# Mutating a nanobody against dephospho-CoA kinase

The target was dephospho-CoA kinase from Flammeovirgaceae, the enzyme that catalyses the last step of coenzyme A synthesis.

Target sequence: MQVGITGGIGAGKSFICRVFKVLGTPIYNADASAKMLMTEDLEIINEIKKVFGEEAYLENGKLNRAYLANQIFNDQKKLTAINEIVHPRVATHYENWAQIQLRKHPYVVKEAALMFSNGNYKKMDKVIVVDAPIEKRIQRVVARDHRSPKQIEDIIEKQKKEEDLFGLADYRLNNDDSTLLIPQIIELHKTFSVGEKESELI

Starting nanobody (VHH, 116 residues): QVQLVESGGGLVRTGGSLRLSCAASGSISSRYQFKWYRQAPGLQREWIATIEPNRPNYYASSVEGRFTGSRENEETVYLYLNNLEPEDTAVYYCEVRRYGGIRSYWGQGTQVTVSS

The two are predicted to dock like this:
Amino acid sequence: MQVGITGGIGAGKSFICRVFKVLGTPIYNADASAKMLMTEDLEIINEIKKVFGEEAYLENGKLNRAYLANQIFNDQKKLTAINEIVHPRVATHYENWAQIQLRKHPYVVKEAALMFSNGNYKKMDKVIVVDAPIEKRIQRVVARDHRSPKQIEDIIEKQKKEEDLFGLADYRLNNDDSTLLIPQIIELHKTFSVGEKESELI
Amino acid sequence: QVQLVESGGGLVRTGGSLRLSCAASGSISSRYQFKWYRQAPGLQREWIATIEPNRPNYYASSVEGRFTGSRENEETVYLYLNNLEPEDTAVYYCEVRRYGGIRSYWGQGTQVTVSS
């Protein structure tokens, strides 16, 4: 069984994934894998250089993030081009990883910032949304990142298109101060580990 | 087991309104999430609304502002369809699933037809 996990900034998605990992669940981080492939996959590197030039990479082989960010900020076609280079390779990399892990585990988790607006939820058996009140999300990010509440509100607004689709989720984990989070994660872990038969007995 | 029955469909003119209901029987609780879908002839089933216990509802952009969901009690939800247009013509389905469960329960659907 393939389970997607997503959530907006400050909702606590990374904490939820760490708890699943402690329970023994294999976790795939799509955003981290994309960054890894962009520096290690020779075909991706060559395709990026064709679109952005040799300046896309520093002399040490690492991504020139400032250069790429500036190029993409000024050109929507370049944003589309880099996504079309990277996303299919991340999808293949995930699928291969999941096949291996599902031979040993009853389910796997794919962690991603985007799950609904890009159609990835259709490839998952179940999707979990990690949610929290907007005020708590802001407080957590202010404390962590030293950004202003206004900057965080702007990021949340940019995520609105994805978050408006959260009604498509199969499960919601409430990461607020009023609901115990770990019992909710343990319940899902048990459900996903034993399948439909056992879940109906609870 | 949970059994669902949708009702309230019918024929209305453009600009009209309907109230759909989804009534569950069997063991159901506030831990159940209700979703509304529709399927127009020849098209795939489309999600349109999610009715959350103790939280604001979610709506697809195609119906936001026109459709309103509400939970009457643990066993019954409504979908209020306002300002109906011919493209809203479809069979409307209710789905329910327990939080922490895998199995979904579906109703038979109710036909909504909007004439010009």

The site on the target included a helical stretch from E163 to L168, a loop at A169 and D170, strand residues K126, D131 and Y171 to N174, and a helix bearing Q184, E187, L188 and T191. Numbering ran sequentially along each chain, without an antibody scheme.

Every structure and binding effect here was computed rather than measured. Each mutant was made from the best design so far, called the parent sequence, and compared with it. All mutations were in the binder.

## Y to W at position 59, Y to L at position 99

Binder Y59 in CDR2 only grazed target D164, and Y99 in CDR3 only grazed target R172 and E187. Replacing the pair was predicted to be deleterious. The mutant had no reliable docked structure, and such faint original contacts did not explain why.

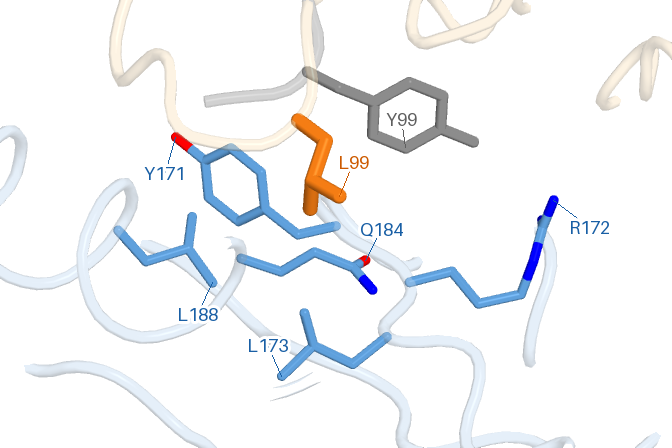
Y to L at position 99, with the old side chain in gray, the new one in orange, and target Y171, R172, L173, Q184 and L188 in blue. In every panel, a dashed line is a polar contact in that particular model; some don't hold up in repeat predictions, and the text doesn't count them.

## Y to A at position 58, I to V at position 102

Binder Y58 lay against target F166, G167 and R172, hydrogen bonding to the arginine. Binder I102 touched target K126, T191, G195 and E196, with a backbone hydrogen bond to K126. With both side chains shortened, the mutant was expected to be a weaker binder. It could not be placed with confidence, perhaps because packing was reduced in two loops at once.

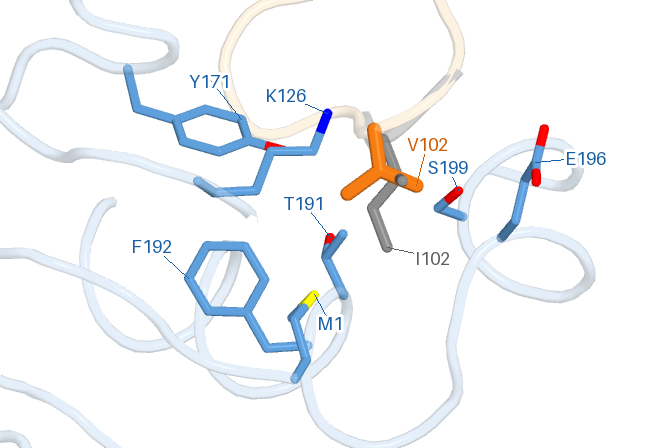
I to V at position 102, overlaid on the parent pose near target K126, T191 and F192.

## R to S at position 97, R to Y at position 98

Binder R97 rested on target D170 and Y171 and hydrogen bonded to the D170 backbone, close to the like-charged target K126. Binder R98 had no steady contact. The mutations were predicted to be deleterious, and no dependable pose emerged. Serine probably lacked the reach of R97.

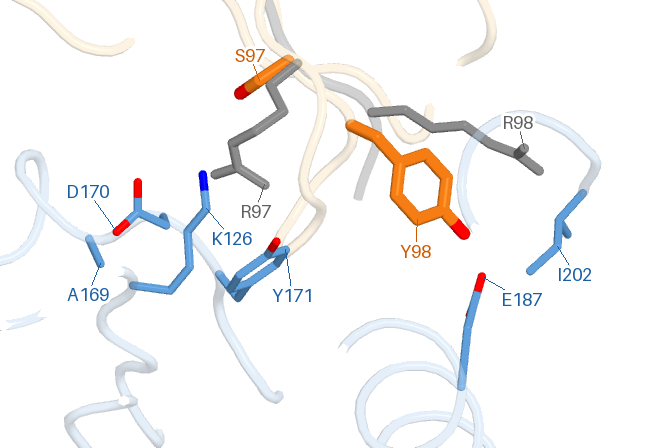
R to S at position 97 and R to Y at position 98, overlaid on the parent pose near target K126, D170 and Y171.

## R to D at position 55, I to Y at position 102, Y to N at position 105

Binder R55 formed a salt bridge with target D131, hydrogen bonded to N174 and touched R172. Binder I102 sat against target K126 and T191, while binder Y105 had no steady partner. A weaker binder was expected, with its placement unresolved. Aspartate facing target D131 may have turned attraction into repulsion.

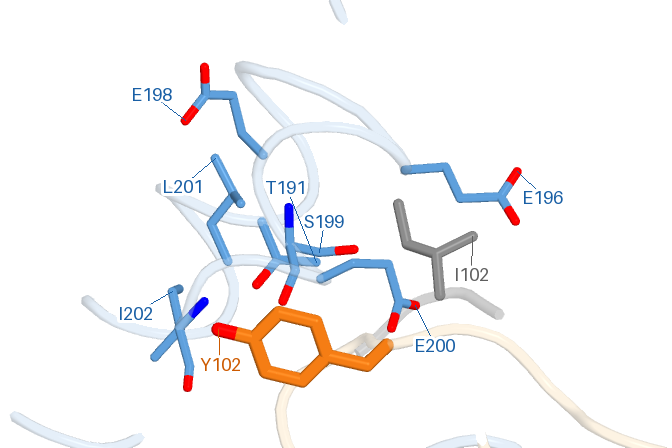
I to Y at position 102, overlaid on the parent pose near target T191, E196 and E200.

## R to N at position 31, Q to H at position 33, K to D at position 35

In the binder's CDR1, R31 made no steady contact, Q33 brushed target A169 and D170, and K35 hydrogen bonded to the target backbone at L168 and A169. This combination was predicted to be deleterious and gave no trustworthy complex. One likely cause was that aspartate cannot replace lysine as a donor to backbone carbonyls.

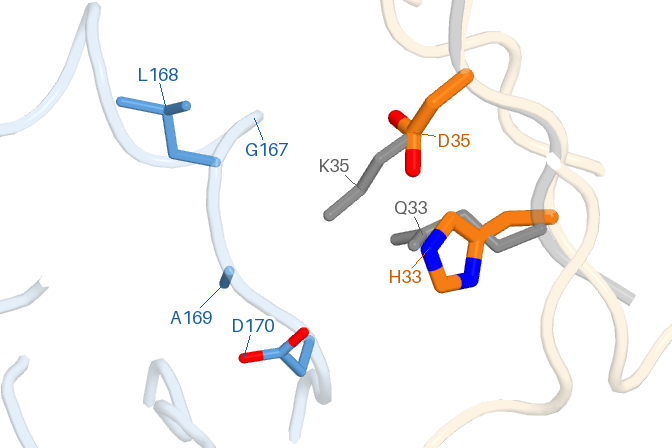
K to D at position 35 and Q to H at position 33, overlaid on the parent pose beside target G167 to D170.

## E to K at position 52, I to L at position 102

Binder E52 formed a salt bridge with target R172, and binder I102 leaned on target K126 and T191. The mutant was expected to bind more weakly. Its contacts were uncertain, but lysine would plausibly have repelled R172, especially with binder R55 already nearby.

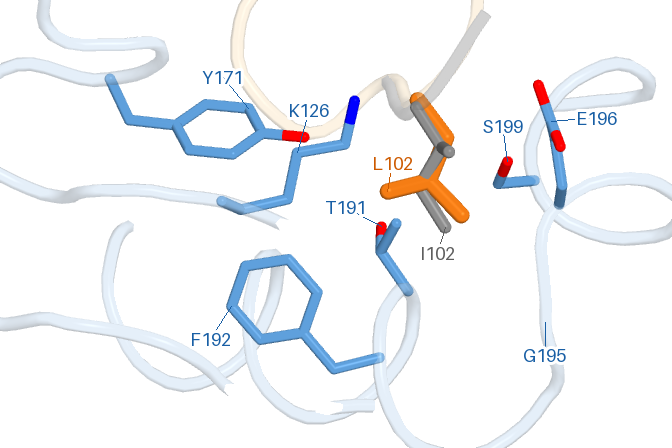
I to L at position 102, near target K126, T191, G195 and E196.

## Y to T at position 58, R to S at position 97, Y to K at position 99

Binder Y58 covered target F166, G167 and R172, binder R97 engaged target D170 and Y171, and binder Y99 made only glancing contact. The three mutations were predicted to be deleterious, leaving no reliable pose. Two large contact residues had become small polar ones, which probably left gaps.

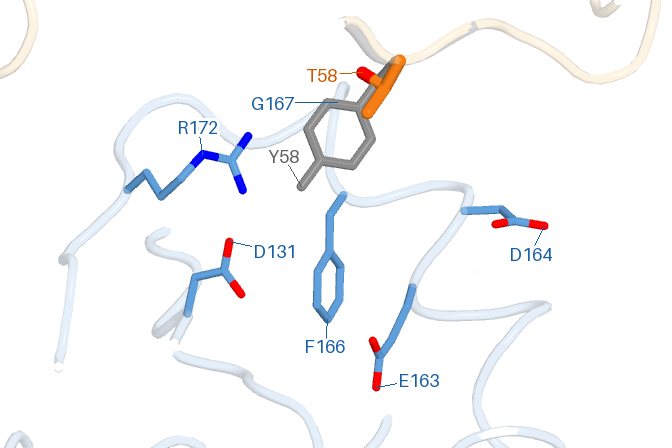
Y to T at position 58, overlaid on the parent pose near target F166, G167 and R172.

## R to T at position 97, Y to A at position 105

Of these binder residues, only R97 held steady contacts, with target D170 and Y171. The prediction was again for a weaker binder, with no clear docking. Loss of the arginine seemed the likelier cause, although Y105 might have supported the loop.

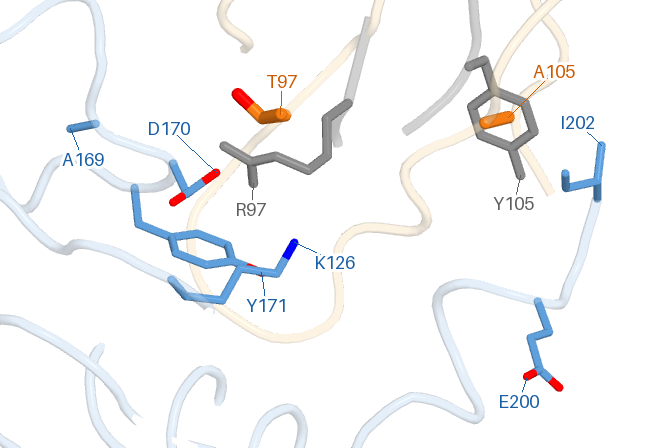
R to T at position 97 and Y to A at position 105, with target K126, D170, Y171 and E200.

## R to T at position 103, Y to Q at position 105

Binder R103 touched E200 near the target's C terminus, and binder Y105 had no stable contact. Their replacement was predicted to be deleterious. No convincing complex was obtained, and that peripheral contact offered little explanation.

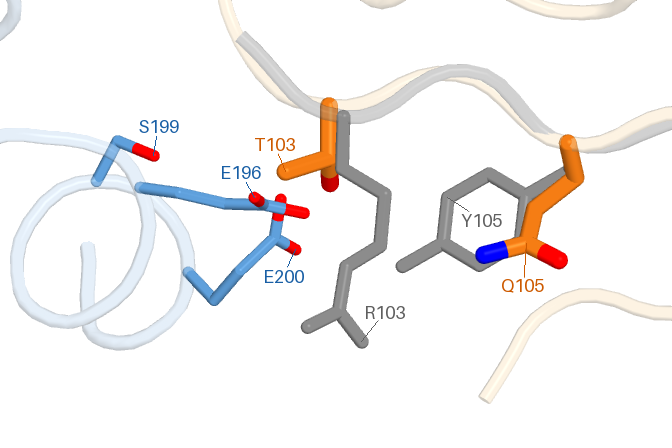
R to T at position 103 and Y to Q at position 105, overlaid on the parent pose near target E196, S199 and E200.

## K to L at position 35, R to H at position 55, Y to D at position 58

Binder K35 bonded to the target backbone, R55 paired with target D131, and Y58 lay over target F166 and G167. Changing all three was expected to weaken binding, and the pose became uncertain. Hydrogen bonds, a salt bridge and aromatic packing were probably lost together.

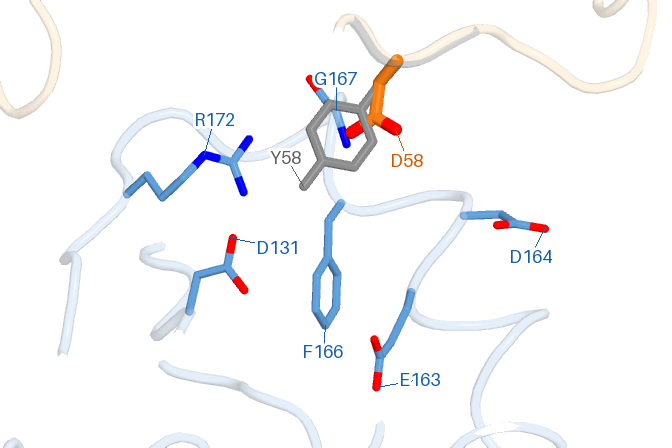
Y to D at position 58, overlaid on the parent pose near target E163, D164, F166 and R172.

## K to N at position 35, Y to F at position 58

Binder K35 reached the backbone of target L168 and A169, while binder Y58 combined ring packing with a hydrogen bond to target R172. The pair was predicted to be deleterious, with no dependable structure. Asparagine may have been too short, and phenylalanine lacked the hydroxyl, but these effects could not be separated.

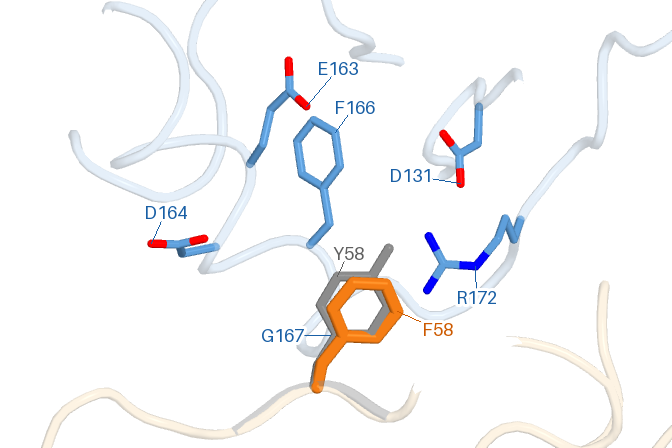
Y to F at position 58, overlaid on the parent pose near target F166, G167 and R172.

## Y to T at position 58, R to F at position 97, Y to W at position 99

Binder Y58 and R97 contacted the target between F166 and R172, whereas binder Y99 hardly touched it. This mutant was expected to be a weaker binder and could not be docked reliably. The new CDR3 aromatics apparently did not make up for the lost ring and arginine. The starting design remained the parent sequence.

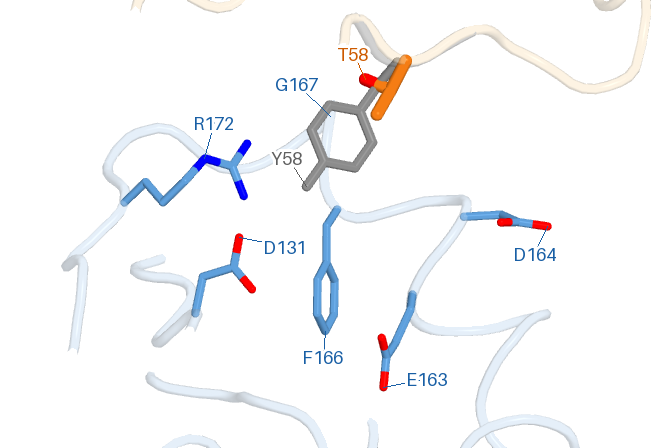
Y to T at position 58, overlaid on the parent pose near target D164, F166, G167 and R172.

## E to I at position 52, G to F at position 100

Binder E52 held the salt bridge to target R172. Binder G100, lacking a side chain, offered only a backbone hydrogen bond to target T191. The mutations were predicted to be strongly beneficial, and this mutant became the parent sequence.

F100 kept the backbone bond and settled against target L173, Q184, E187 and L188. I52 touched target R172 without pairing charges. Elsewhere, binder Q33 gained a hydrogen bond to the target D170 backbone, while binder Y58 lost its bond to R172 and binder R97 its packing on Y171. Burying a ring against two leucines and the aliphatic parts of their polar neighbours probably outweighed the lost salt bridge, although neither mutation was tested alone.

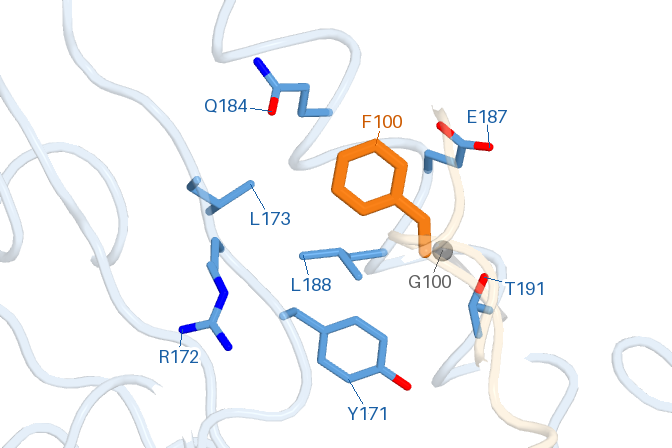
G to F at position 100, with target L173, Q184, E187, L188 and T191.

## Y to W at position 58, Y to L at position 99, I to P at position 102

In the new parent sequence, Y58 rested on target F166 and G167, and Y99 skimmed target D170 and Y171. Binder I102 touched target M1, K126, T191 and F192, with a backbone hydrogen bond to K126. The mutant was expected to be a stronger binder, and all three mutations were carried forward.

W58 spread across target D164, F166, G167 and R172 and hydrogen bonded to the E163 backbone. L99 only grazed target E187. P102 retained contact with target T191 alone, while binder R97 gained packing and a hydrogen bond with target Y171. The larger ring probably suited the surface left open by target G167, and proline may have stiffened CDR3 enough to offset its lost contacts. L99 had also appeared in a mutant predicted to be weaker, so its own value was unclear.

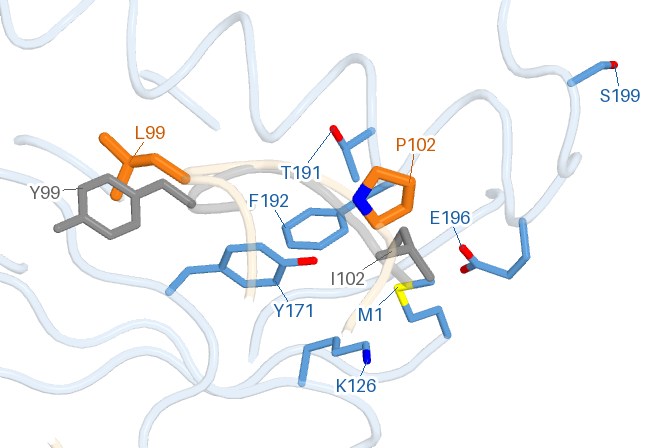
I to P at position 102 and Y to L at position 99, with target M1, K126, Y171, T191 and F192.

## I to E at position 52, N to G at position 54

Binder I52 now scarcely reached target R172, and binder N54 had no steady contact. The pair was predicted to be beneficial and was kept in the parent sequence.

E52 restored the salt bridge, and binder R55 also packed against target R172. Binder Q33 traded its hydrogen bonds to target D170 and R172 for one to the A169 backbone, and binder W58 lost its bond to target E163. The recovered charge pair was the likeliest reason, suggesting that the earlier gain had come despite I52. G54 had no steady partner but might have eased the CDR2 turn.

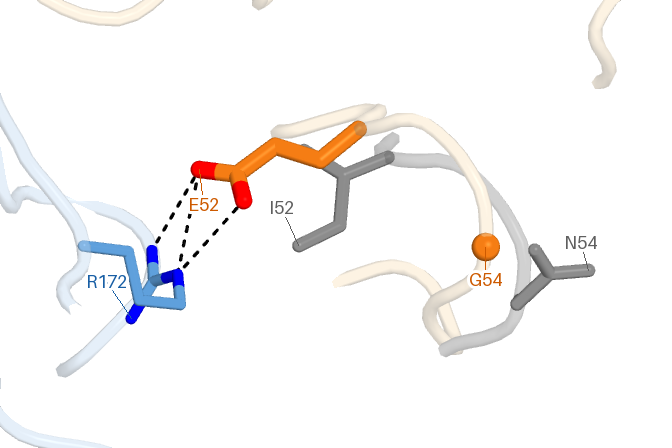
I to E at position 52 and N to G at position 54, with target R172.

## R to F at position 97, G to P at position 101

Binder R97 now formed a salt bridge with target D170, and both packed against and hydrogen bonded to Y171. The backbone of binder G101 bonded to the same tyrosine. The mutations were predicted to be strongly deleterious and were not kept.

No reliable pose remained. Phenylalanine cannot form the arginine's polar bonds, and proline lacks a backbone NH and restricts the loop, so both holds on target Y171 may have failed together.

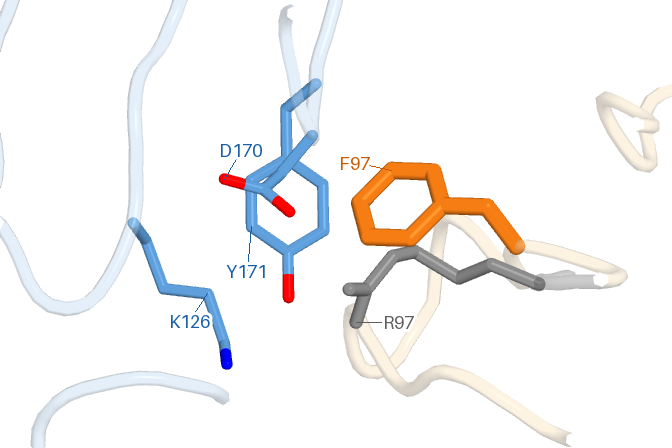
R to F at position 97, overlaid on the parent pose near target K126, D170 and Y171.

## The final design

The best design was the parent sequence left by I to E at position 52 and N to G at position 54. It differed from the start by G54, W58, L99, F100 and P102. Its interface was modelled confidently, and it was expected to be a much stronger binder than the start.

Final sequence: QVQLVESGGGLVRTGGSLRLSCAASGSISSRYQFKWYRQAPGLQREWIATIEPGRPNWYASSVEGRFTGSRENEETVYLYLNNLEPEDTAVYYCEVRRLFGPRSYWGQGTQVTVSS

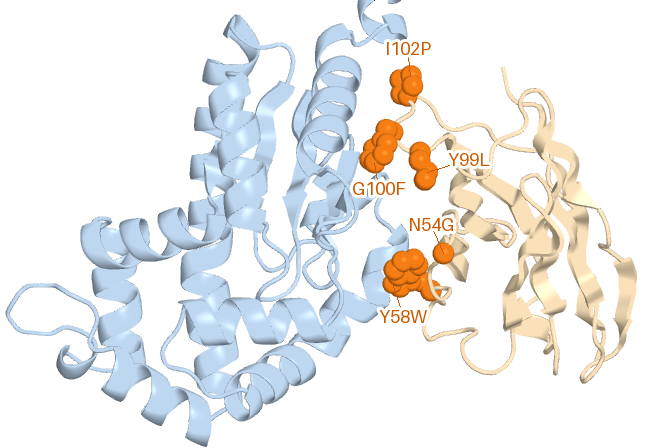
The final complex, with the target in pale blue, the binder in pale orange and the side chains that differ from the start as orange spheres.

## What this target wants from a binder

The predictions favored large aromatics at two binder positions: phenylalanine at 100, against target Q184, E187 and L188, and tryptophan at 58, over target F166, G167 and R172. They also favored complementary charges, with binder E52 facing target R172, binder R55 facing target D131, and binder R97 facing target D170 while lying on Y171.

The target backbone from G167 to A169 was met by hydrogen bond donors at binder Q33, K35 and T50, with framework W47 packed alongside. In CDR3, the favored design kept glycine at 101 bonded to target Y171 and accommodated proline at 102.

The predictions disfavored mutants that reversed the charge at binder 35, 52 or 55, put a small residue at 58, replaced K35 or R97, or carried proline at 101. Because mutations always came in groups, each of these preferences remained an inference.